Side-chain swaps in a nanobody designed against a Sphaerochaeta BrnT family toxin

Target toxin: MYTWDPEKSKKNKKKHGFSFEDIADVFDDPNLLDWADWEHSTLEETRYQCIGRHGIYLVIMIAYTDRNGVIRIISAREASPREKKAYYEYEEKRR

Starting nanobody: QVQLQESGGGLVQAGGSLRLSCTTSGLPASRLTVSWFRQAPGEEREFVGAINGAFGRTDYADSVKGRFTISRDNAKNTFYLQMNSLKTEDTAVYYCAARGGPISYDEEDYDYWGQGTQVTVSS

Predicted complex (target, then binder):
Amino acid sequence: MYTWDPEKSKKNKKKHGFSFEDIADVFDDPNLLDWADWEHSTLEETRYQCIGRHGIYLVIMIAYTDRNGVIRIISAREASPREKKAYYEYEEKRR
Amino acid sequence: QVQLQESGGGLVQAGGSLRLSCTTSGLPASRLTVSWFRQAPGEEREFVGAINGAFGRTDYADSVKGRFTISRDNAKNTFYLQMNSLKTEDTAVYYCAARGGPISYDEEDYDYWGQGTQVTVSS
């Protein structure tokens, strides 16, 4: 179950070429590389980041929170070269 | 500032078991990625395995896969390395290391380190 701010999703599509709905399938990646983002977390709410595939060729970085089992997508962009390297190493080790 | 403290090292016979602990402070364990590294005398430090505290996802070096298990108890801010079926080549100083990013296999990506705990496996 996913949720997001509709205005942020529209801005994301304008800026990066995909809405949050377009890339929500990233969370279904069996090789999803995820972690807590301690720098942007508060005492009351932990923020998370993940890197995963959308289709064969896109590797997407998503920032999100988890509210009672519902993932709230905050932002999504194509992963940086360094982030892609981390994802590919993780994916390779898990084969 | 994150601080790590290992415990549980010691002498054990081949085929035996040990459990190492890594207690964290400064941040909740649920916000940390922790890896175990080890260094035998005269060798370079090598990756053993990792866990993210948030989701409990793990990965292991091939040399320990199936024998070692990493777990965590976020309520105790502690990570564990359960070592079973120990071999003499597992003799090393074991270190826990922490970072605020994804699992990494490279020691230089980890910002915080424990002091190390000696594990000696006798034949």

The starting nanobody sat over a site on the BrnT family toxin formed by strand residues L33 to A36 and Y48, the region around W38, and a helix bearing E89, Y90 and K93. CDR1 lay near target W38, CDR2 gathered around D34, and CDR3 reached from L33 and W35 to that helix. Residues are numbered sequentially along each chain, without an antibody numbering scheme.

All structures and binding effects here came from computation, not experiment. Each mutant was compared with its parent, the best design at that point.

The first swap, R57→L in CDR2, replaced an arginine that lay against target D34 and formed a salt bridge with it. It was predicted to diminish binding sharply, and the mutant could not be placed reliably on the toxin. Leucine cannot pair with a carboxylate and may have been a poor neighbour for this acidic spot.

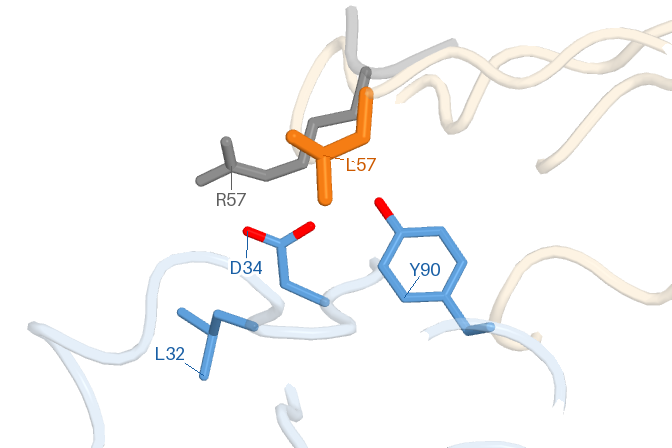
R57→L laid onto the parent's pose near target L32, D34 and Y90, with the old side chain gray, the new one orange and target residues blue. Dashes in these pictures mark polar contacts in a single prediction; only those that persist from model to model count as bonds in the text.

In CDR1, L27→F altered a residue that rested on target W38. Predicted binding was essentially unchanged, and the parent was kept. Phenylalanine met the same tryptophan, while binder R31 gained a backbone hydrogen bond to W38 and lost contact with target S41. Either hydrophobic side chain seemed adequate here.

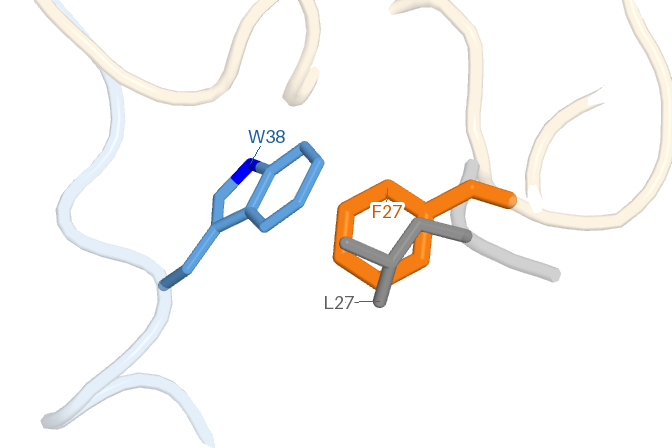
L27→F beside target W38.

P102→R replaced a CDR3 proline seated against target L33 and W35. This swap was expected to hurt badly. No dependable model of the complex emerged, but a charged group plausibly suited that hydrophobic patch poorly.

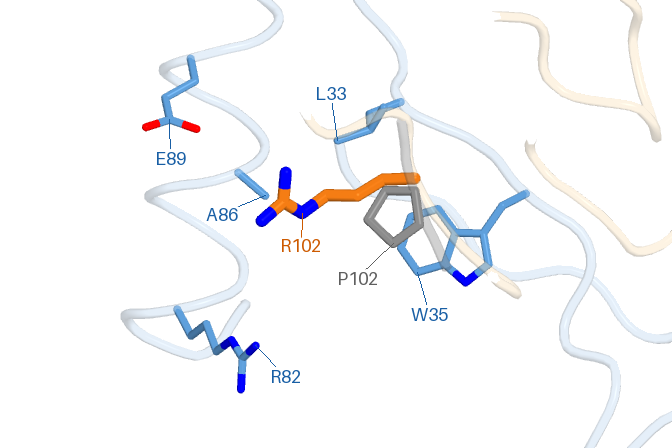
P102→R laid onto the parent's pose, with target L33, W35, R82, A86 and E89.

Y112→F removed the hydroxyl from a CDR3 tyrosine that only grazed target W38. It made little difference to predicted binding and was not retained. The phenylalanine packed more fully against W38, apparently without adding much.

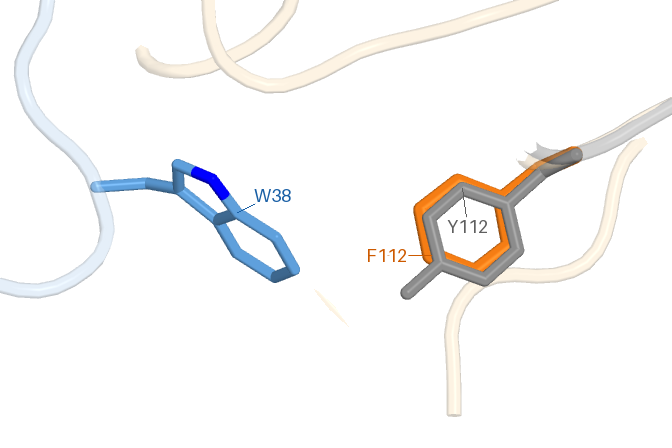
Y112→F next to target W38.

CDR3 residue Y105 lay along the target helix, touching E89, Y90 and K93. The swap Y105→L was predicted to diminish binding greatly, and left the nanobody's position uncertain. Leucine may have been unable to cover the surface spanned by the flat, hydroxyl-tipped ring.

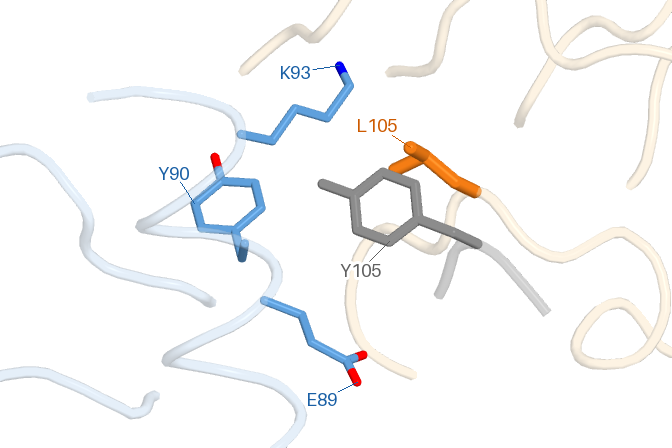
Y105→L with target E89, Y90 and K93.

Nearby, I103→M changed a residue in glancing contact with target L33 and Y90. It was expected neither to help nor to hurt, so isoleucine stayed. Methionine settled against Y90, though the cost of ordering its flexible chain may have offset the closer contact.

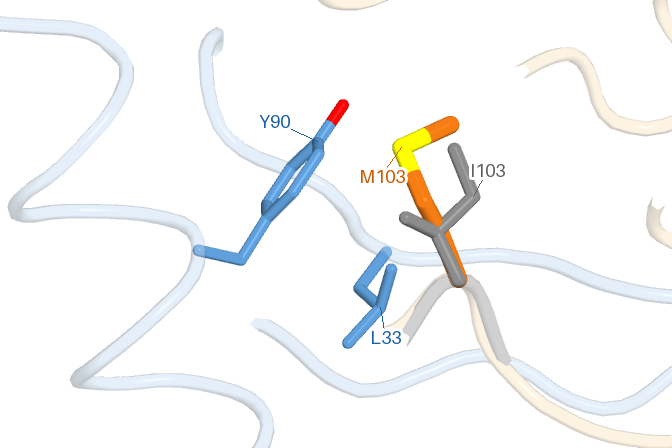
I103→M near target L33 and Y90.

Y105→H put a smaller, more polar ring in place of the tyrosine touching target E89, Y90 and K93. The prediction was for severely diminished binding, with no trustworthy placement of the mutant. An aromatic ring as such did not appear sufficient.

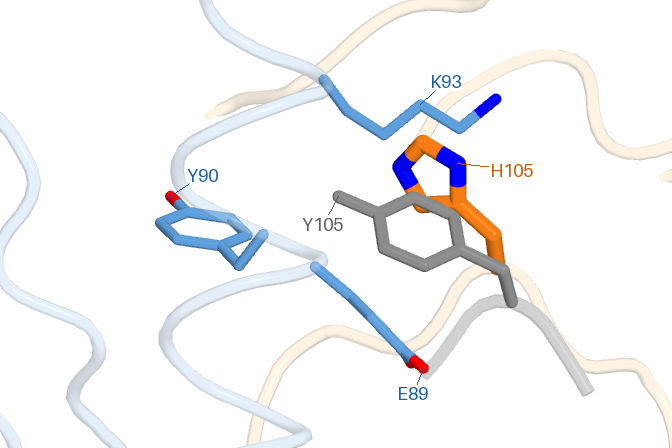
Y105→H alongside target E89, Y90 and K93.

Y105→E introduced an acid where the same tyrosine met the target helix. It was expected to hurt greatly, and the bound arrangement could not be established. Repulsion from target E89 may have compounded the loss of the ring, despite the positive charge of K93 nearby.

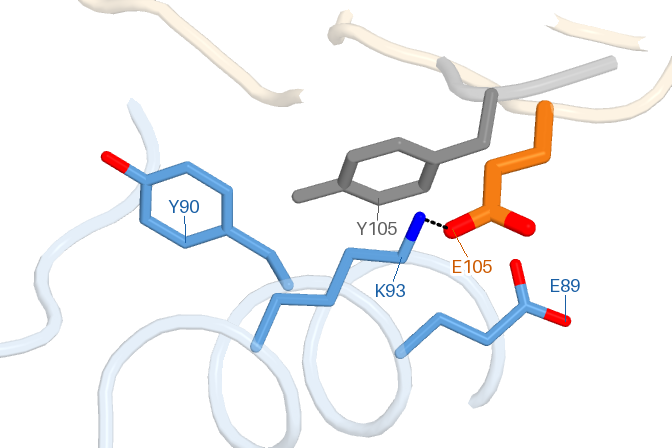
Y105→E with target helix residues E89, Y90 and K93.

P102→S exchanged the proline on target L33 and W35 for a small polar residue. Binding was predicted to diminish steeply, and no reliable complex was obtained. Together with the arginine mutant, this suggested that the patch needed a nonpolar partner. A more flexible loop may also have contributed.

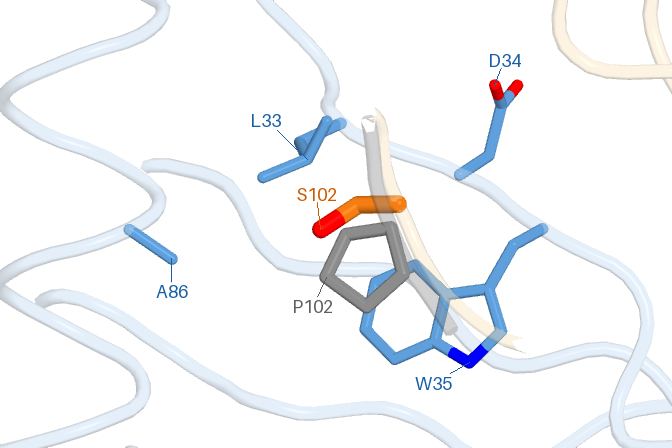
P102→S laid onto the parent's pose, with target L33, D34, W35 and A86.

In CDR2, F55→L replaced a ring that contacted target D34, W35 and Y48. Predicted binding stayed about level, and the swap was not carried forward. The contacts nevertheless shifted: leucine touched target F27, D34, Y64 and I71 and made a backbone hydrogen bond to D34. Binder N52 packed against D34, and binder R31 traded target S41 for T46 and a backbone hydrogen bond to W38. Binder R57 lost both its packing and its salt bridge with D34. That bridge thus seemed dispensable when other contacts formed, so its loss may not fully explain R57→L.

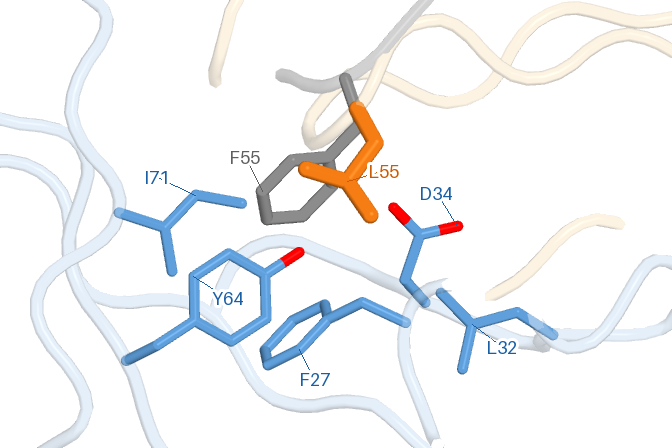
F55→L with the parent laid onto the mutant's pose, showing target F27, L32, D34, Y64 and I71.

P102→W placed a large aromatic residue where proline met target L33 and W35. It was predicted to boost binding, and this mutant became the parent. Tryptophan kept those contacts and extended to target R82, E83 and A86. Its broad indole probably preserved the nonpolar cover that serine and arginine did not, while bridging strand and helix. Proline's rigidity was evidently not essential.

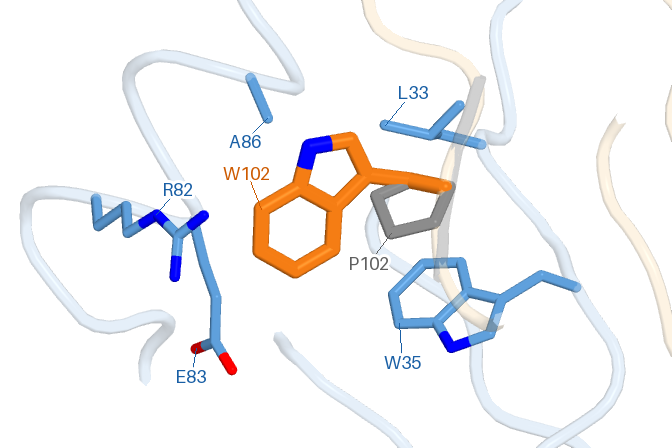
P102→W among target L33, W35, R82, E83 and A86.

On the W102 parent, N52→E changed a CDR2 asparagine that hydrogen-bonded to both the backbone and the side chain of target D34. The swap was expected to hurt severely, and the mutant had no well-defined bound position. Glutamate is longer, lacks the amide's hydrogen-bond donor and would probably be repelled by D34.

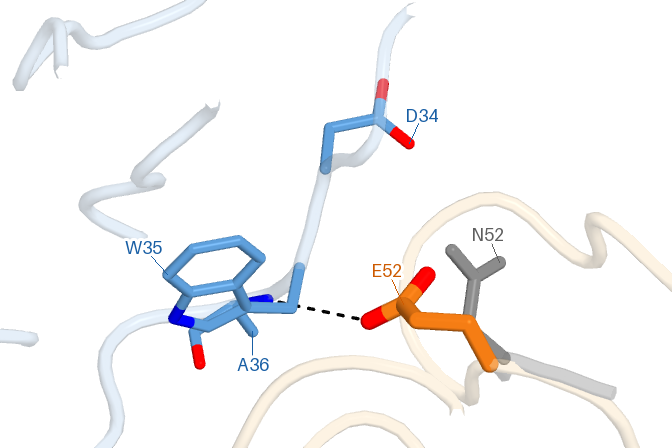
N52→E beside target D34, W35 and A36.

G101→S added a small side chain to a CDR3 glycine that brushed target W35. No appreciable change in binding was predicted, and the parent stood. Serine's contact with W35 was just as marginal, which likely explained the result.

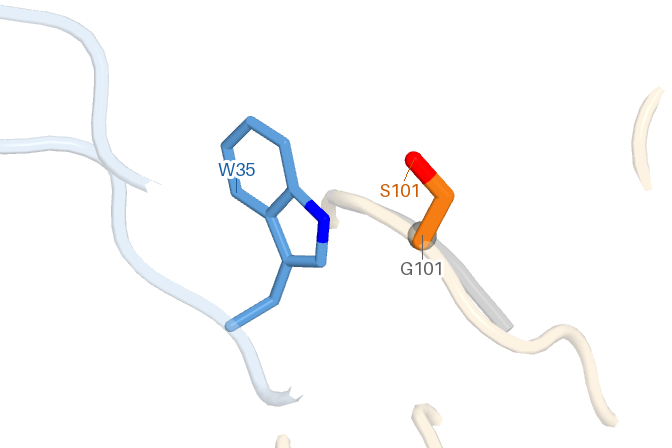
G101→S near target W35.

Y105→F removed only the hydroxyl from the tyrosine lying on target E89, Y90 and K93. This was predicted to diminish binding. Of those partners phenylalanine retained only K93, and a hydrogen bond from the backbone of binder T58 to target R94 disappeared. The hydroxyl therefore seemed to help seat the ring along the helix, although no hydrogen bond of its own was identified.

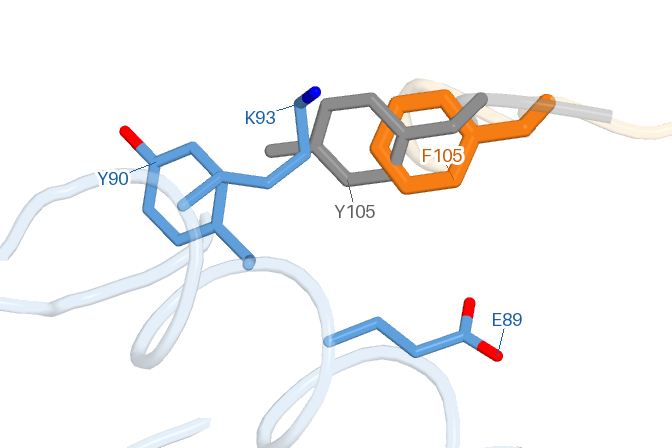
Y105→F shown with target E89, Y90 and K93.

CDR3 residue G100 skimmed target W35, A36 and W38. Swapping it, as G100→T, left expected binding much the same, and glycine was retained. Threonine rested against W38, suggesting room for a small side chain but little benefit from one.

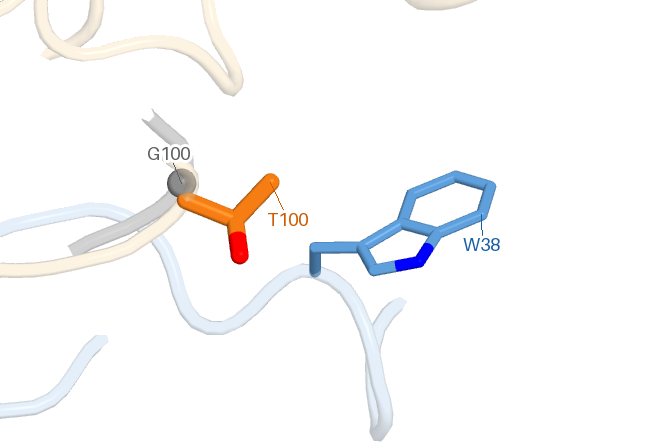
G100→T beside target W38.

Y105→R substituted a long, positively charged side chain for the ring contacting target E89, Y90 and K93. It was expected to hurt. Arginine packed only against K93, bringing like charges together, while binder A54 gained contact with target Y48. Repulsion and reduced coverage of the helix were the likely causes. This swap and Y105→F were made in a different parent from the earlier ones at 105, so their milder penalties need not indicate better substitutes.

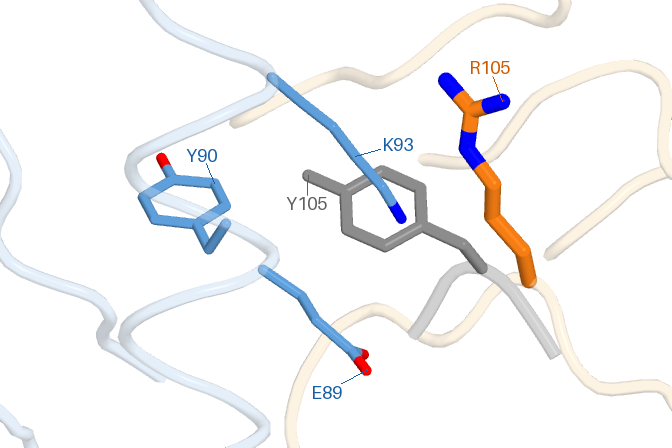
Y105→R near target E89, Y90 and K93.

In CDR1, R31→F replaced an arginine that, in this parent, touched target A36 and W38 and hydrogen-bonded to the backbone of T42. The swap was predicted to boost binding greatly and was kept. Phenylalanine gave up the hydrogen bond but nestled against target A36, D37, W38, S41 and T46. Binder P28 also came to rest on W38, and binder A54 on A36. A rigid, nonpolar ring probably fitted this surface more closely than a flexible, charged chain, and cost less to remove from water.

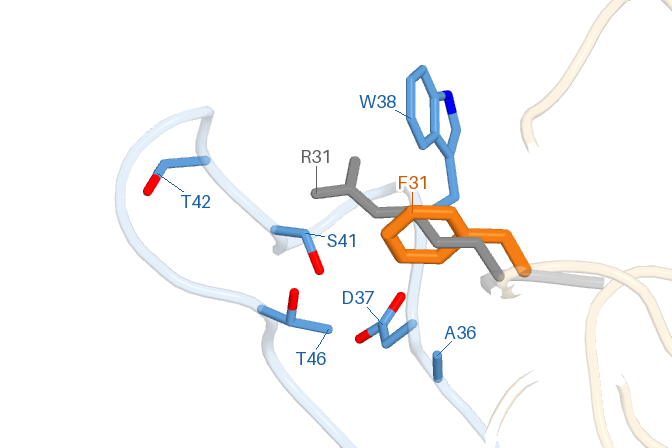
R31→F with target A36, D37, W38, S41, T42 and T46.

The best design overall carried P102→W and R31→F and was predicted to bind far better than the starting nanobody, with a confidently modelled interface.

Final nanobody: QVQLQESGGGLVQAGGSLRLSCTTSGLPASFLTVSWFRQAPGEEREFVGAINGAFGRTDYADSVKGRFTISRDNAKNTFYLQMNSLKTEDTAVYYCAARGGWISYDEEDYDYWGQGTQVTVSS

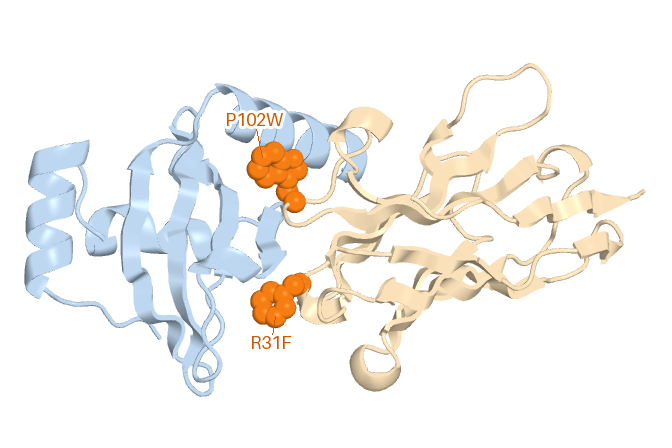
The whole final complex, with the target pale blue, the binder pale orange and the side chains from R31→F and P102→W as orange spheres.

Taken together, the predictions favored aromatic side chains at binder positions 31, 102 and 105. Phenylalanine at 31 covered the surface around target A36 and W38, tryptophan at 102 spanned from target L33 and W35 to the R82–A86 stretch of helix, and tyrosine at 105 lay along target E89, Y90 and K93, where every replacement tried fared worse. Around target D34 they favored polar partners, namely the hydrogen-bonding amide of binder N52 and the positive charge of R57. Binder positions 27, 55, 100, 101, 103 and 112 tolerated the modest swaps tried without clear gain. The predictions argued against glutamate at 52, leucine at 57, charged or small polar residues at 102, and giving up either the ring or the hydroxyl at 105.